# Tuning a nanobody against thymidylate kinase

The target was thymidylate kinase from Coprothermobacter, an enzyme that phosphorylates thymidine monophosphate. The site was built from helices and loops, and mixed charged side chains with aliphatic and aromatic ones.

Target sequence: MFIVVEGIDGCGKSTVASLLAAEIGKKRPVFHTFEPGHVRDGLYRELIMENVDNPFVVAALFTIDRAEHVKKMIKPALAKGEWVVCERYADSTLAYQGYGMGLDKELINRMNEEAIDGLWPDKIFYLDIEPHLALARLQNKEKDALEGQGLEFLQRVREGYEEIARTRGYIYMDATLPPEIIVKRILEEVKLQ

Starting nanobody (VHH): QVQLQESGGGLVMTGGSLRLSCAVSGRSGGISRYAWFRQAPGKEREFVSGMSLLGRNTYSADSVKDRFTISRDKTKNTVYLQMNSLKPEDTAVYYCAADEGDIYVVNTGLEGYAYWGQGTQVTVSS

This is the structural model for those sequences.
Amino acid sequence: MFIVVEGIDGCGKSTVASLLAAEIGKKRPVFHTFEPGHVRDGLYRELIMENVDNPFVVAALFTIDRAEHVKKMIKPALAKGEWVVCERYADSTLAYQGYGMGLDKELINRMNEEAIDGLWPDKIFYLDIEPHLALARLQNKEKDALEGQGLEFLQRVREGYEEIARTRGYIYMDATLPPEIIVKRILEEVKLQ
Amino acid sequence: QVQLQESGGGLVMTGGSLRLSCAVSGRSGGISRYAWFRQAPGKEREFVSGMSLLGRNTYSADSVKDRFTISRDKTKNTVYLQMNSLKPEDTAVYYCAADEGDIYVVNTGLEGYAYWGQGTQVTVSS
């Protein structure tokens, strides 16, 4: 079973993924992973951070990281019979670099197709949250006091995920719920016995 | 690990300018966010200005947003705080902070940063 967790900044993705992997691991072998930076001891993530002023280079480096991650980590784990829980995958680059940053979405889709080599998740859990609430979590402020480009960026990314969902089979989770409740609902969807 | 070293503090007259530097060393390639915080005597440490590398944006506290500018020179691996039109209320110890989260927006909370420098004193006199 290949499970991906997606969502905007502040949605609680890492907490949910960690709890989910712990619960799965009680019954099955599980590999908890993330993108970018799990391959090559973070080399591609470091190169991304050095090139943030060039959107094409950033998207290409995310794609290279993904291609190596799929080949060297995800596919081998699945071949061993492990379940995989991955924080972020192909759709993150489309949502953030495409819809959020304005890079050519068709180009991103073609790069992702090559990188994932036919490996789509069995389940994609989307942690949905209002951008105001997500930013309030990150900035420790009242949501009514929030303004500026950070909020507008998160709004574009969330709208991007909604567009992607029209063609991708997302399972929506209310990210305002306690993480333990979200994980219980995910476990019901994957029918873990 | 990541090490942060601030410099450039000192005594300056009201209306003057100062540039703080934060030299970043160790394995810092994973850093995605930098910020400056300050702590005046008898007060809590507060956010001043920050940047997100992935988001390519900066954010400054309202009290300084027209006067202070955060920037980074990646070839020197150094983060700067340019402080203009300084006021006596800007007197504080200034701290550089950094974090490795994959976040496209600036975090203003202390809890958002894993790495801290030792601080540099800025004193603005009348």
């Amino acid at each position: 079973m290949f499970i991906v967790v997606e969502g905007i900044d502040g949605c609680g993705k890492s907490t949910v993924a960690s709890l989910l992997a712990a619960e799965i691991g009680k019954k099955r072998p599980v590999f908890h992973t993330f993108e970018p930076g799990h391959v090559r001891d973070g080399l591609y993530r470091e190169l991304i951070m050095e090139n943030v002023d060039n959107p094409f280079v950033v998207a290409a480096l995310f794609t290279i990281d993904r291609a190596e991650h799929v080949k060297k980590m995800i596919k081998p784990a699945l071949a061993k019979g492990e379940w995989v829980v991955c924080e972020r995958y192909a759709d993150s680059t489309l949502a953030y670099q495409g819809y959020g940053m304005g890079l050519d979405k068709e180009l991103i889709n073609r790069m992702n197709e090559e990188a994932i080599d036919g490996l789509w998740p069995d389940k994609i859990f989307y942690l949905d949250i209002e951008p105001h609430l997500a930013l309030a979590r990150l900035q420790n402020k009242e949501k009514d006091a929030l303004e500026g480009q950070g909020l507008e960026f998160l709004q574009r990314v969330r709208e991007g995920y909604e567009e992607i969902a029209r063609t991708r089979g997302y399972i929506y989770m209310d990210a305002t719920l306690p993480p333990e409740i979200i994980v219980k609902r995910i476990l019901e969807e994957v029918k873990l016995q | 690990q990541v090490q942060l070293q601030e410099s450039g503090g000192g005594l300056v007259m009201t209306g003057g300018s100062l540039r703080l530097s934060c030299a970043v060393s160790g394995r810092s390639g994973g850093i995605s966010r930098y910020a400056w915080f300050r702590q005046a005597p008898g007060k809590e440490r507060e956010f001043v200005s920050g940047m997100s590398l992935l988001g390519r944006n900066t954010y400054s506290a309202d009290s300084v947003k027209d006067r202070f500018t955060i920037s980074r020179d990646k070839t020197k691996n150094t983060v700067y705080l340019q402080m203009n039109s300084l006021k006596p209320e800007d007197t504080a110890v200034y701290y550089c902070a950094a974090d490795e989260g994959d976040i496209y927006v600036v975090n203003t909370g202390l809890e958002g940063y894993a790495y801290w420098g030792q601080g540099t004193q800025v004193t603005v006199s009348s």

All structures and binding outcomes here came from computation, not experiment. Residues were numbered sequentially along each chain, without an antibody scheme. Each round mutated the current lead, initially the starting nanobody, and was compared with it.

## CDR3 and its neighboring loops

In round 1, p.Asn57Phe with p.Asp102Leu made predicted binding much weaker. Binder Asn57 in CDR2 had only grazed target Gln149, while Asp102 in CDR3 had formed a salt bridge with target Arg45. Leucine could not supply that charge, but the variant had no reliable pose, and neither mutation could be blamed alone.

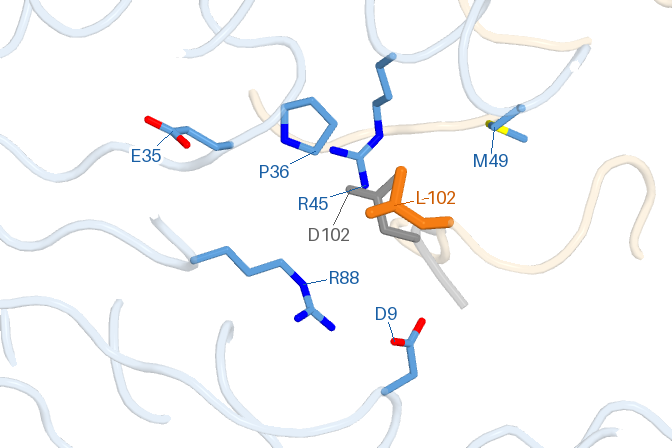
The p.Asp102Leu mutation near target Asp9, Arg45 and Arg88, with the old side chain in gray, the new one in orange and target residues in blue. Only one of the repeated predictions is pictured each time, with dashes for its possible hydrogen bonds; the text counts only contacts that most of the models share.

Round 2 paired p.Gly29Ser with p.Tyr104Phe and came out far behind in the prediction. Binder Gly29 in CDR1 had made little contact. Tyr104 in CDR3 had rested against target Asp9, Tyr96, Met101 and Phe153 and hydrogen-bonded to target Gln97. The variant could not be placed with confidence. Losing the tyrosine hydroxyl may have mattered, as may losing a flexible glycine.

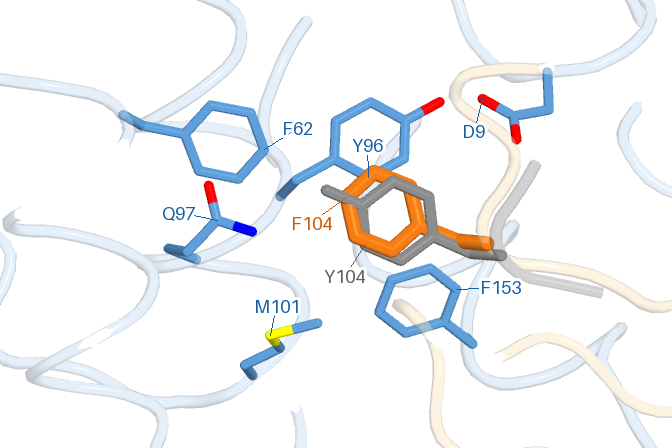
The p.Tyr104Phe mutation among target Asp9, Tyr96, Gln97, Met101 and Phe153.

With p.Gly55Leu and p.Gly109Arg in round 3, the modelled interaction got stronger. Neither glycine had offered much contact. Now Leu55 in CDR2 lay against target Phe153, while Arg109 in CDR3 leaned on target Leu138 and hydrogen-bonded to the backbone of Ala136 and Arg137. Leucine suits an aromatic surface and arginine suits exposed carbonyls, so either could have helped. Other contacts shifted, and binder Asp102 lost its salt bridge to target Arg45. Both mutations were carried forward.

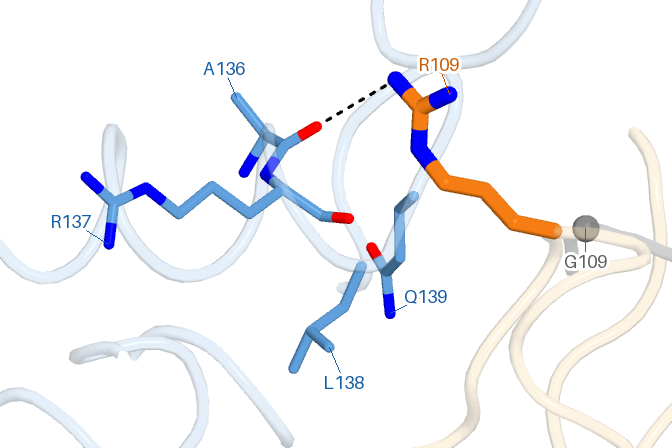
The p.Gly109Arg mutation beside target Ala136, Arg137, Leu138 and Gln139.

## Around target Arg45 and Met49

Round 4, p.Gly30Leu plus p.Thr58Leu, was predicted to be strongly deleterious. The backbone of binder Gly30 had hydrogen-bonded to target Arg45; leucine instead pressed against target Gly42, Arg45 and Glu46. Binder Ser32 also lost contact with target Met49, and binder Val105 lost its backbone bond to target Asp9. With binder position 58 hardly engaged either way, crowding at CDR1 seemed the likelier cause.

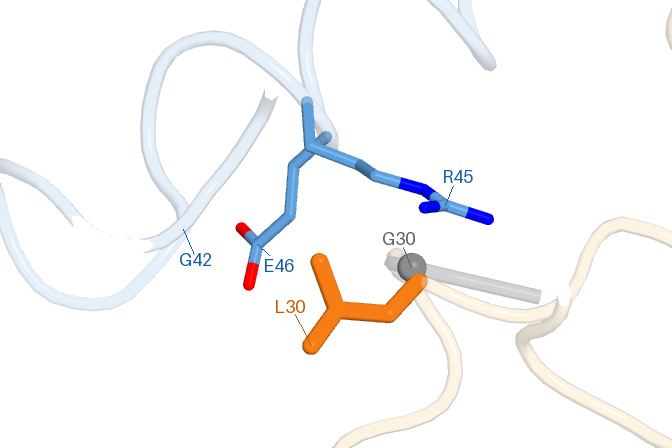
The p.Gly30Leu mutation with target Gly42, Arg45 and Glu46.

Round 5 introduced p.Tyr59Ala and p.Asp102Met, and predicted affinity was higher. In the current lead, binder Asp102 had formed salt bridges with target Lys13 and Arg88 but sat near the like charge of target Asp9. Methionine settled against target Pro36, Met49 and Phe62, suggesting that nonpolar contact and relief of repulsion could repay the lost bridges. Binder Ala59 touched target Leu146, replacing the tyrosine's contacts with Ala145 and Glu147. Both mutations were kept, their separate contributions unknown.

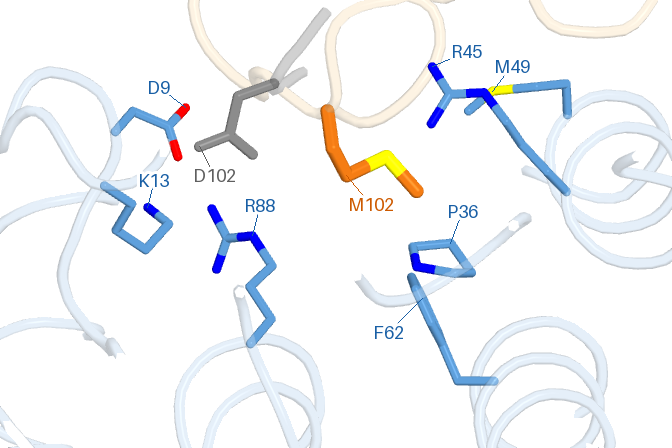
The p.Asp102Met mutation amid target Asp9, Lys13, Pro36, Met49, Phe62 and Arg88.

## Polar side chains of CDR1 and CDR2

For p.Arg56His and p.Thr58Tyr in round 6, predicted binding was weaker. Binder Arg56 had stretched along target Val52 and Asp53, whereas histidine reached only Val52. A shorter, mostly uncharged side chain probably suited that acidic edge less well. Binder Tyr58 offered just a glancing contact with target Gln149 in return.

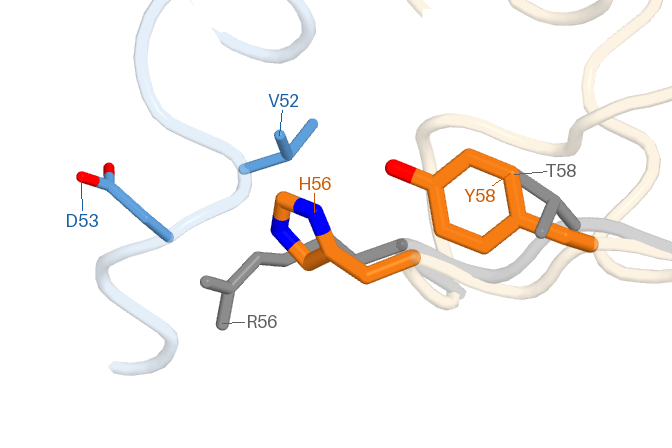
The p.Arg56His and p.Thr58Tyr mutations, shown with target Val52 and Asp53.

Round 7 combined p.Arg27Lys with p.Gly101Met and came out behind in the prediction. Binder Arg27 had formed salt bridges with target Asp41 and Glu46 and hydrogen-bonded to the Asp41 backbone. Lysine retained only the bridge to Asp41, perhaps because its amine could not span partners as a guanidinium group can. Binder residue 101 stayed in marginal contact with target Arg45.

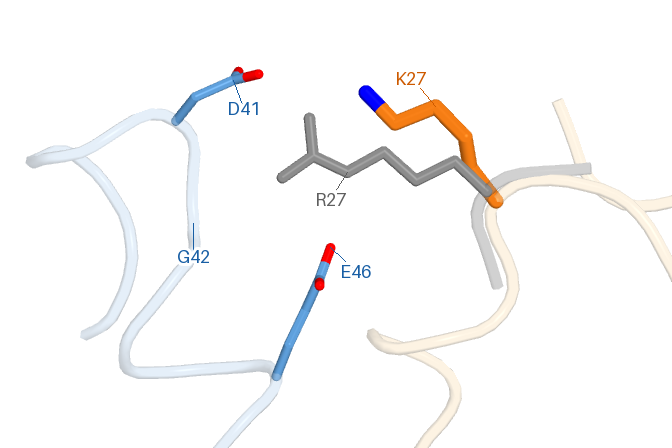
The p.Arg27Lys mutation near target Asp41, Gly42 and Glu46.

In round 8, p.Asn57Asp with p.Gly101Asn was predicted to be about neutral. Binder Asn57 had by now been hydrogen-bonding to target Gln149; aspartate lay against the same residue and bonded to its backbone. Binder Asn101 merely brushed target Arg45, and binder Leu55 gained contact with target Met101. The exchange appeared roughly even, and the current lead was retained.

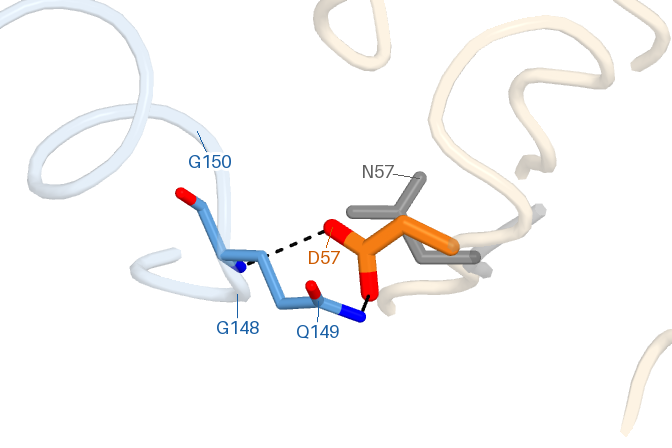
The p.Asn57Asp mutation alongside target Gly148, Gln149 and Gly150.

## The middle of CDR3, near target Asp9 and Phe62

Round 9 tested p.Ile103Lys and p.Val105Asn, and the modelled interaction got far weaker. Binder Ile103 had rested on target Asp9, and binder Val105 had nestled among target Leu135, Gly150 and Leu154. No dependable pose emerged. Polar groups may have been costly to bury where these hydrophobic side chains had fitted.

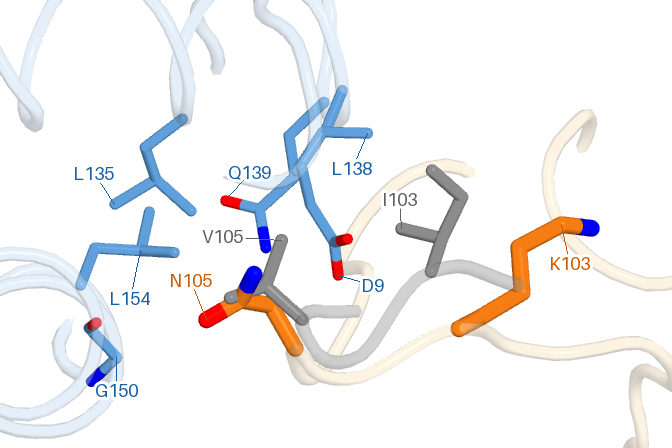
The p.Val105Asn and p.Ile103Lys mutations with target Asp9, Leu135, Gly150 and Leu154.

After p.Gly29Phe and p.Tyr104Glu in round 10, predicted affinity was much lower. Glutamate removed the binder ring that had met target Tyr96, Met101 and Phe153, and would have brought negative charge near target Asp9. Phenylalanine also added bulk where binder Gly29 had skimmed target Glu46 and Met49. Without a trustworthy pose, both explanations remained conjecture.

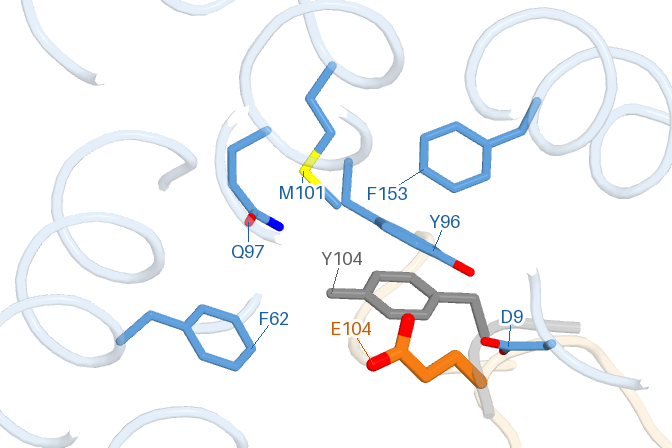
The p.Tyr104Glu mutation among target Asp9, Tyr96, Gln97, Met101 and Phe153.

Round 11, p.Met102Tyr with p.Ile103Lys, came out far behind in the prediction. Binder Tyr102 kept the methionine's partners, but binder Lys103 scarcely reached target Asp9 despite their opposite charges. Backbone bonds from binder Gly30 and Glu100 to target Arg45 disappeared, as did the contact of binder Ser32 with target Met49. The larger ring, the lysine or both may have displaced the loops.

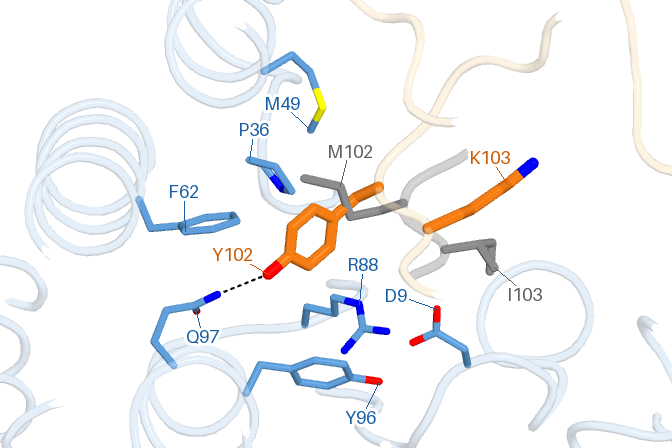
The p.Met102Tyr and p.Ile103Lys mutations near target Asp9, Pro36, Met49 and Phe62.

In round 12, p.Leu54Tyr and p.Met102Trp left predicted binding much weaker. Binder Trp102 added target Arg45 and Ile48 to the methionine's partners. Binder Tyr54 exchanged target Met49 for Val52, Val58 and a hydrogen bond to Gln97. Meanwhile, binder Ser32 and Tyr104 lost touch with target Met49 and Met101, respectively. The bulky rings may have made their contacts at the expense of the surrounding fit.

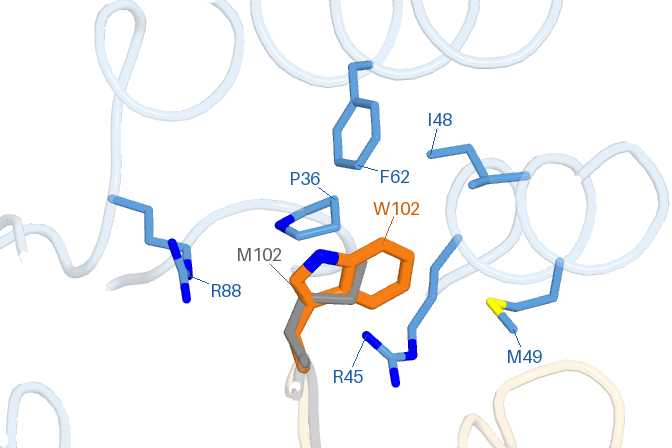
The p.Met102Trp mutation with target Pro36, Arg45, Ile48, Met49 and Phe62.

## Along the CDR1 and CDR3 backbones

Round 13 brought p.Gly30Pro and p.Tyr104Lys, a pair predicted to be highly deleterious. The variant's placement was too uncertain to assign contacts. Proline restricts the backbone and lacks an amide hydrogen, so it may have disrupted the bond that binder Gly30 had made to target Arg45. Lysine seemed unlikely to reproduce the aromatic packing of binder Tyr104.

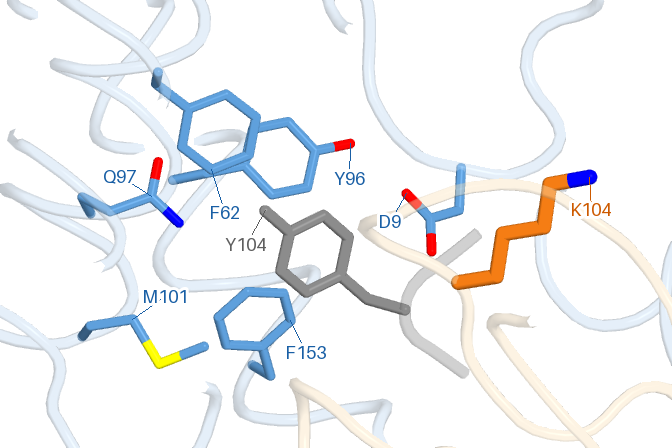
The p.Tyr104Lys mutation, with the variant overlaid on the earlier design's pose, near target Asp9, Tyr96, Gln97 and Phe153.

Round 14 made p.Met102Leu and p.Asn107Thr and came out ahead in the prediction. Binder Leu102 kept target Pro36 and Phe62, gave up Met49, and both lay against target Arg88 and hydrogen-bonded to it through its own backbone. Binder Thr107 touched target Leu138, as asparagine had. The contacts pointed toward leucine, though its effect was not isolated. It had also appeared in round 1, suggesting that p.Asn57Phe or the earlier sequence context lay behind that result. Both mutations entered the current lead.

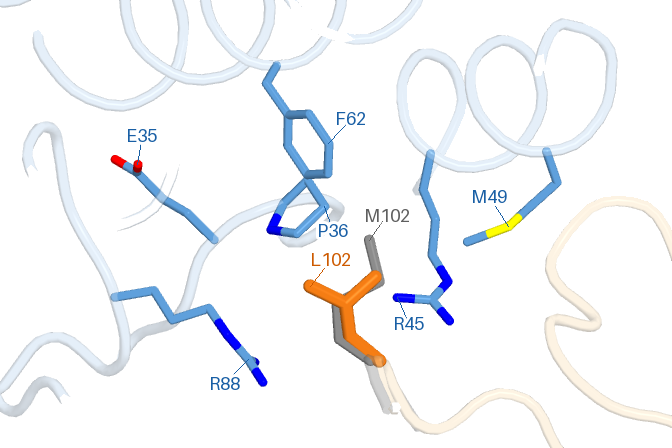
The p.Met102Leu mutation amid target Pro36, Met49, Phe62 and Arg88.

With p.Gly29Asn and p.Gly101Pro in round 15, the modelled interaction got much weaker. Binder Asn29 replaced the glycine's faint contacts with packing against target Glu46 and a hydrogen bond to target Glu50. Binder Pro101 only grazed target Arg45, as before, but neighboring Leu102 lost its hold on target Arg88. Replacing either glycine may have strained its loop, and neither mutation was kept.

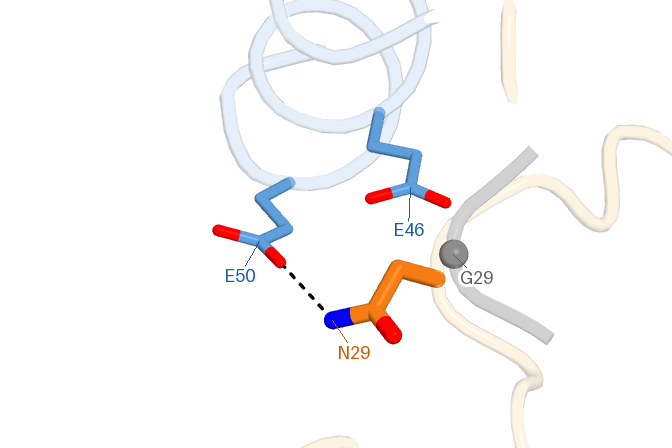
The p.Gly29Asn mutation beside target Glu46 and Glu50.

## The whole interface

The best design was that of round 14, carrying p.Gly55Leu, p.Tyr59Ala, p.Asp102Leu, p.Asn107Thr and p.Gly109Arg relative to the start. Its predicted binding was far stronger than the starting nanobody's, and its interface was modelled with confidence.

Final sequence: QVQLQESGGGLVMTGGSLRLSCAVSGRSGGISRYAWFRQAPGKEREFVSGMSLLLRNTASADSVKDRFTISRDKTKNTVYLQMNSLKPEDTAVYYCAADEGLIYVVTTRLEGYAYWGQGTQVTVSS

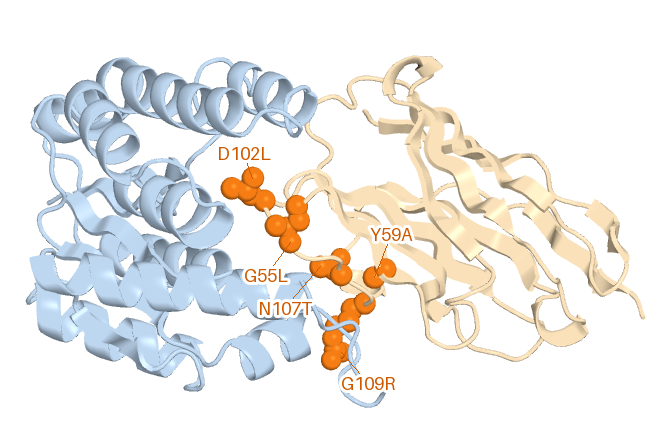
The final complex, with the target in pale blue, the binder in pale orange and side chains that differ from the start as orange spheres.

The predictions favored an interface carried largely by CDR3. The preferred binder had a medium-sized nonpolar side chain at 102 against target Pro36 and Phe62, aliphatic residues at 103 and 105, and a tyrosine at 104 that combined ring packing with a hydrogen bond to target Gln97. Binder Thr107 and Arg109 lay against target Leu138, with the arginine bonding to the nearby target backbone.

In the other loops, the predictions favored arginines at 27 and 56 beside acidic target residues, leucines at 54 and 55 against target Met49 and Phe153, and a small side chain at 59 by target Leu146.

They disfavored variants with large aromatics at binder 54 or 102, polar or charged residues at 103 and 105, or any tested replacement of Gly29, Gly30 or Tyr104. Because mutations came in pairs, these position-specific preferences remained inferences. Extra contacts alone did not ensure stronger predicted binding, particularly when existing backbone hydrogen bonds or neighboring packing were lost.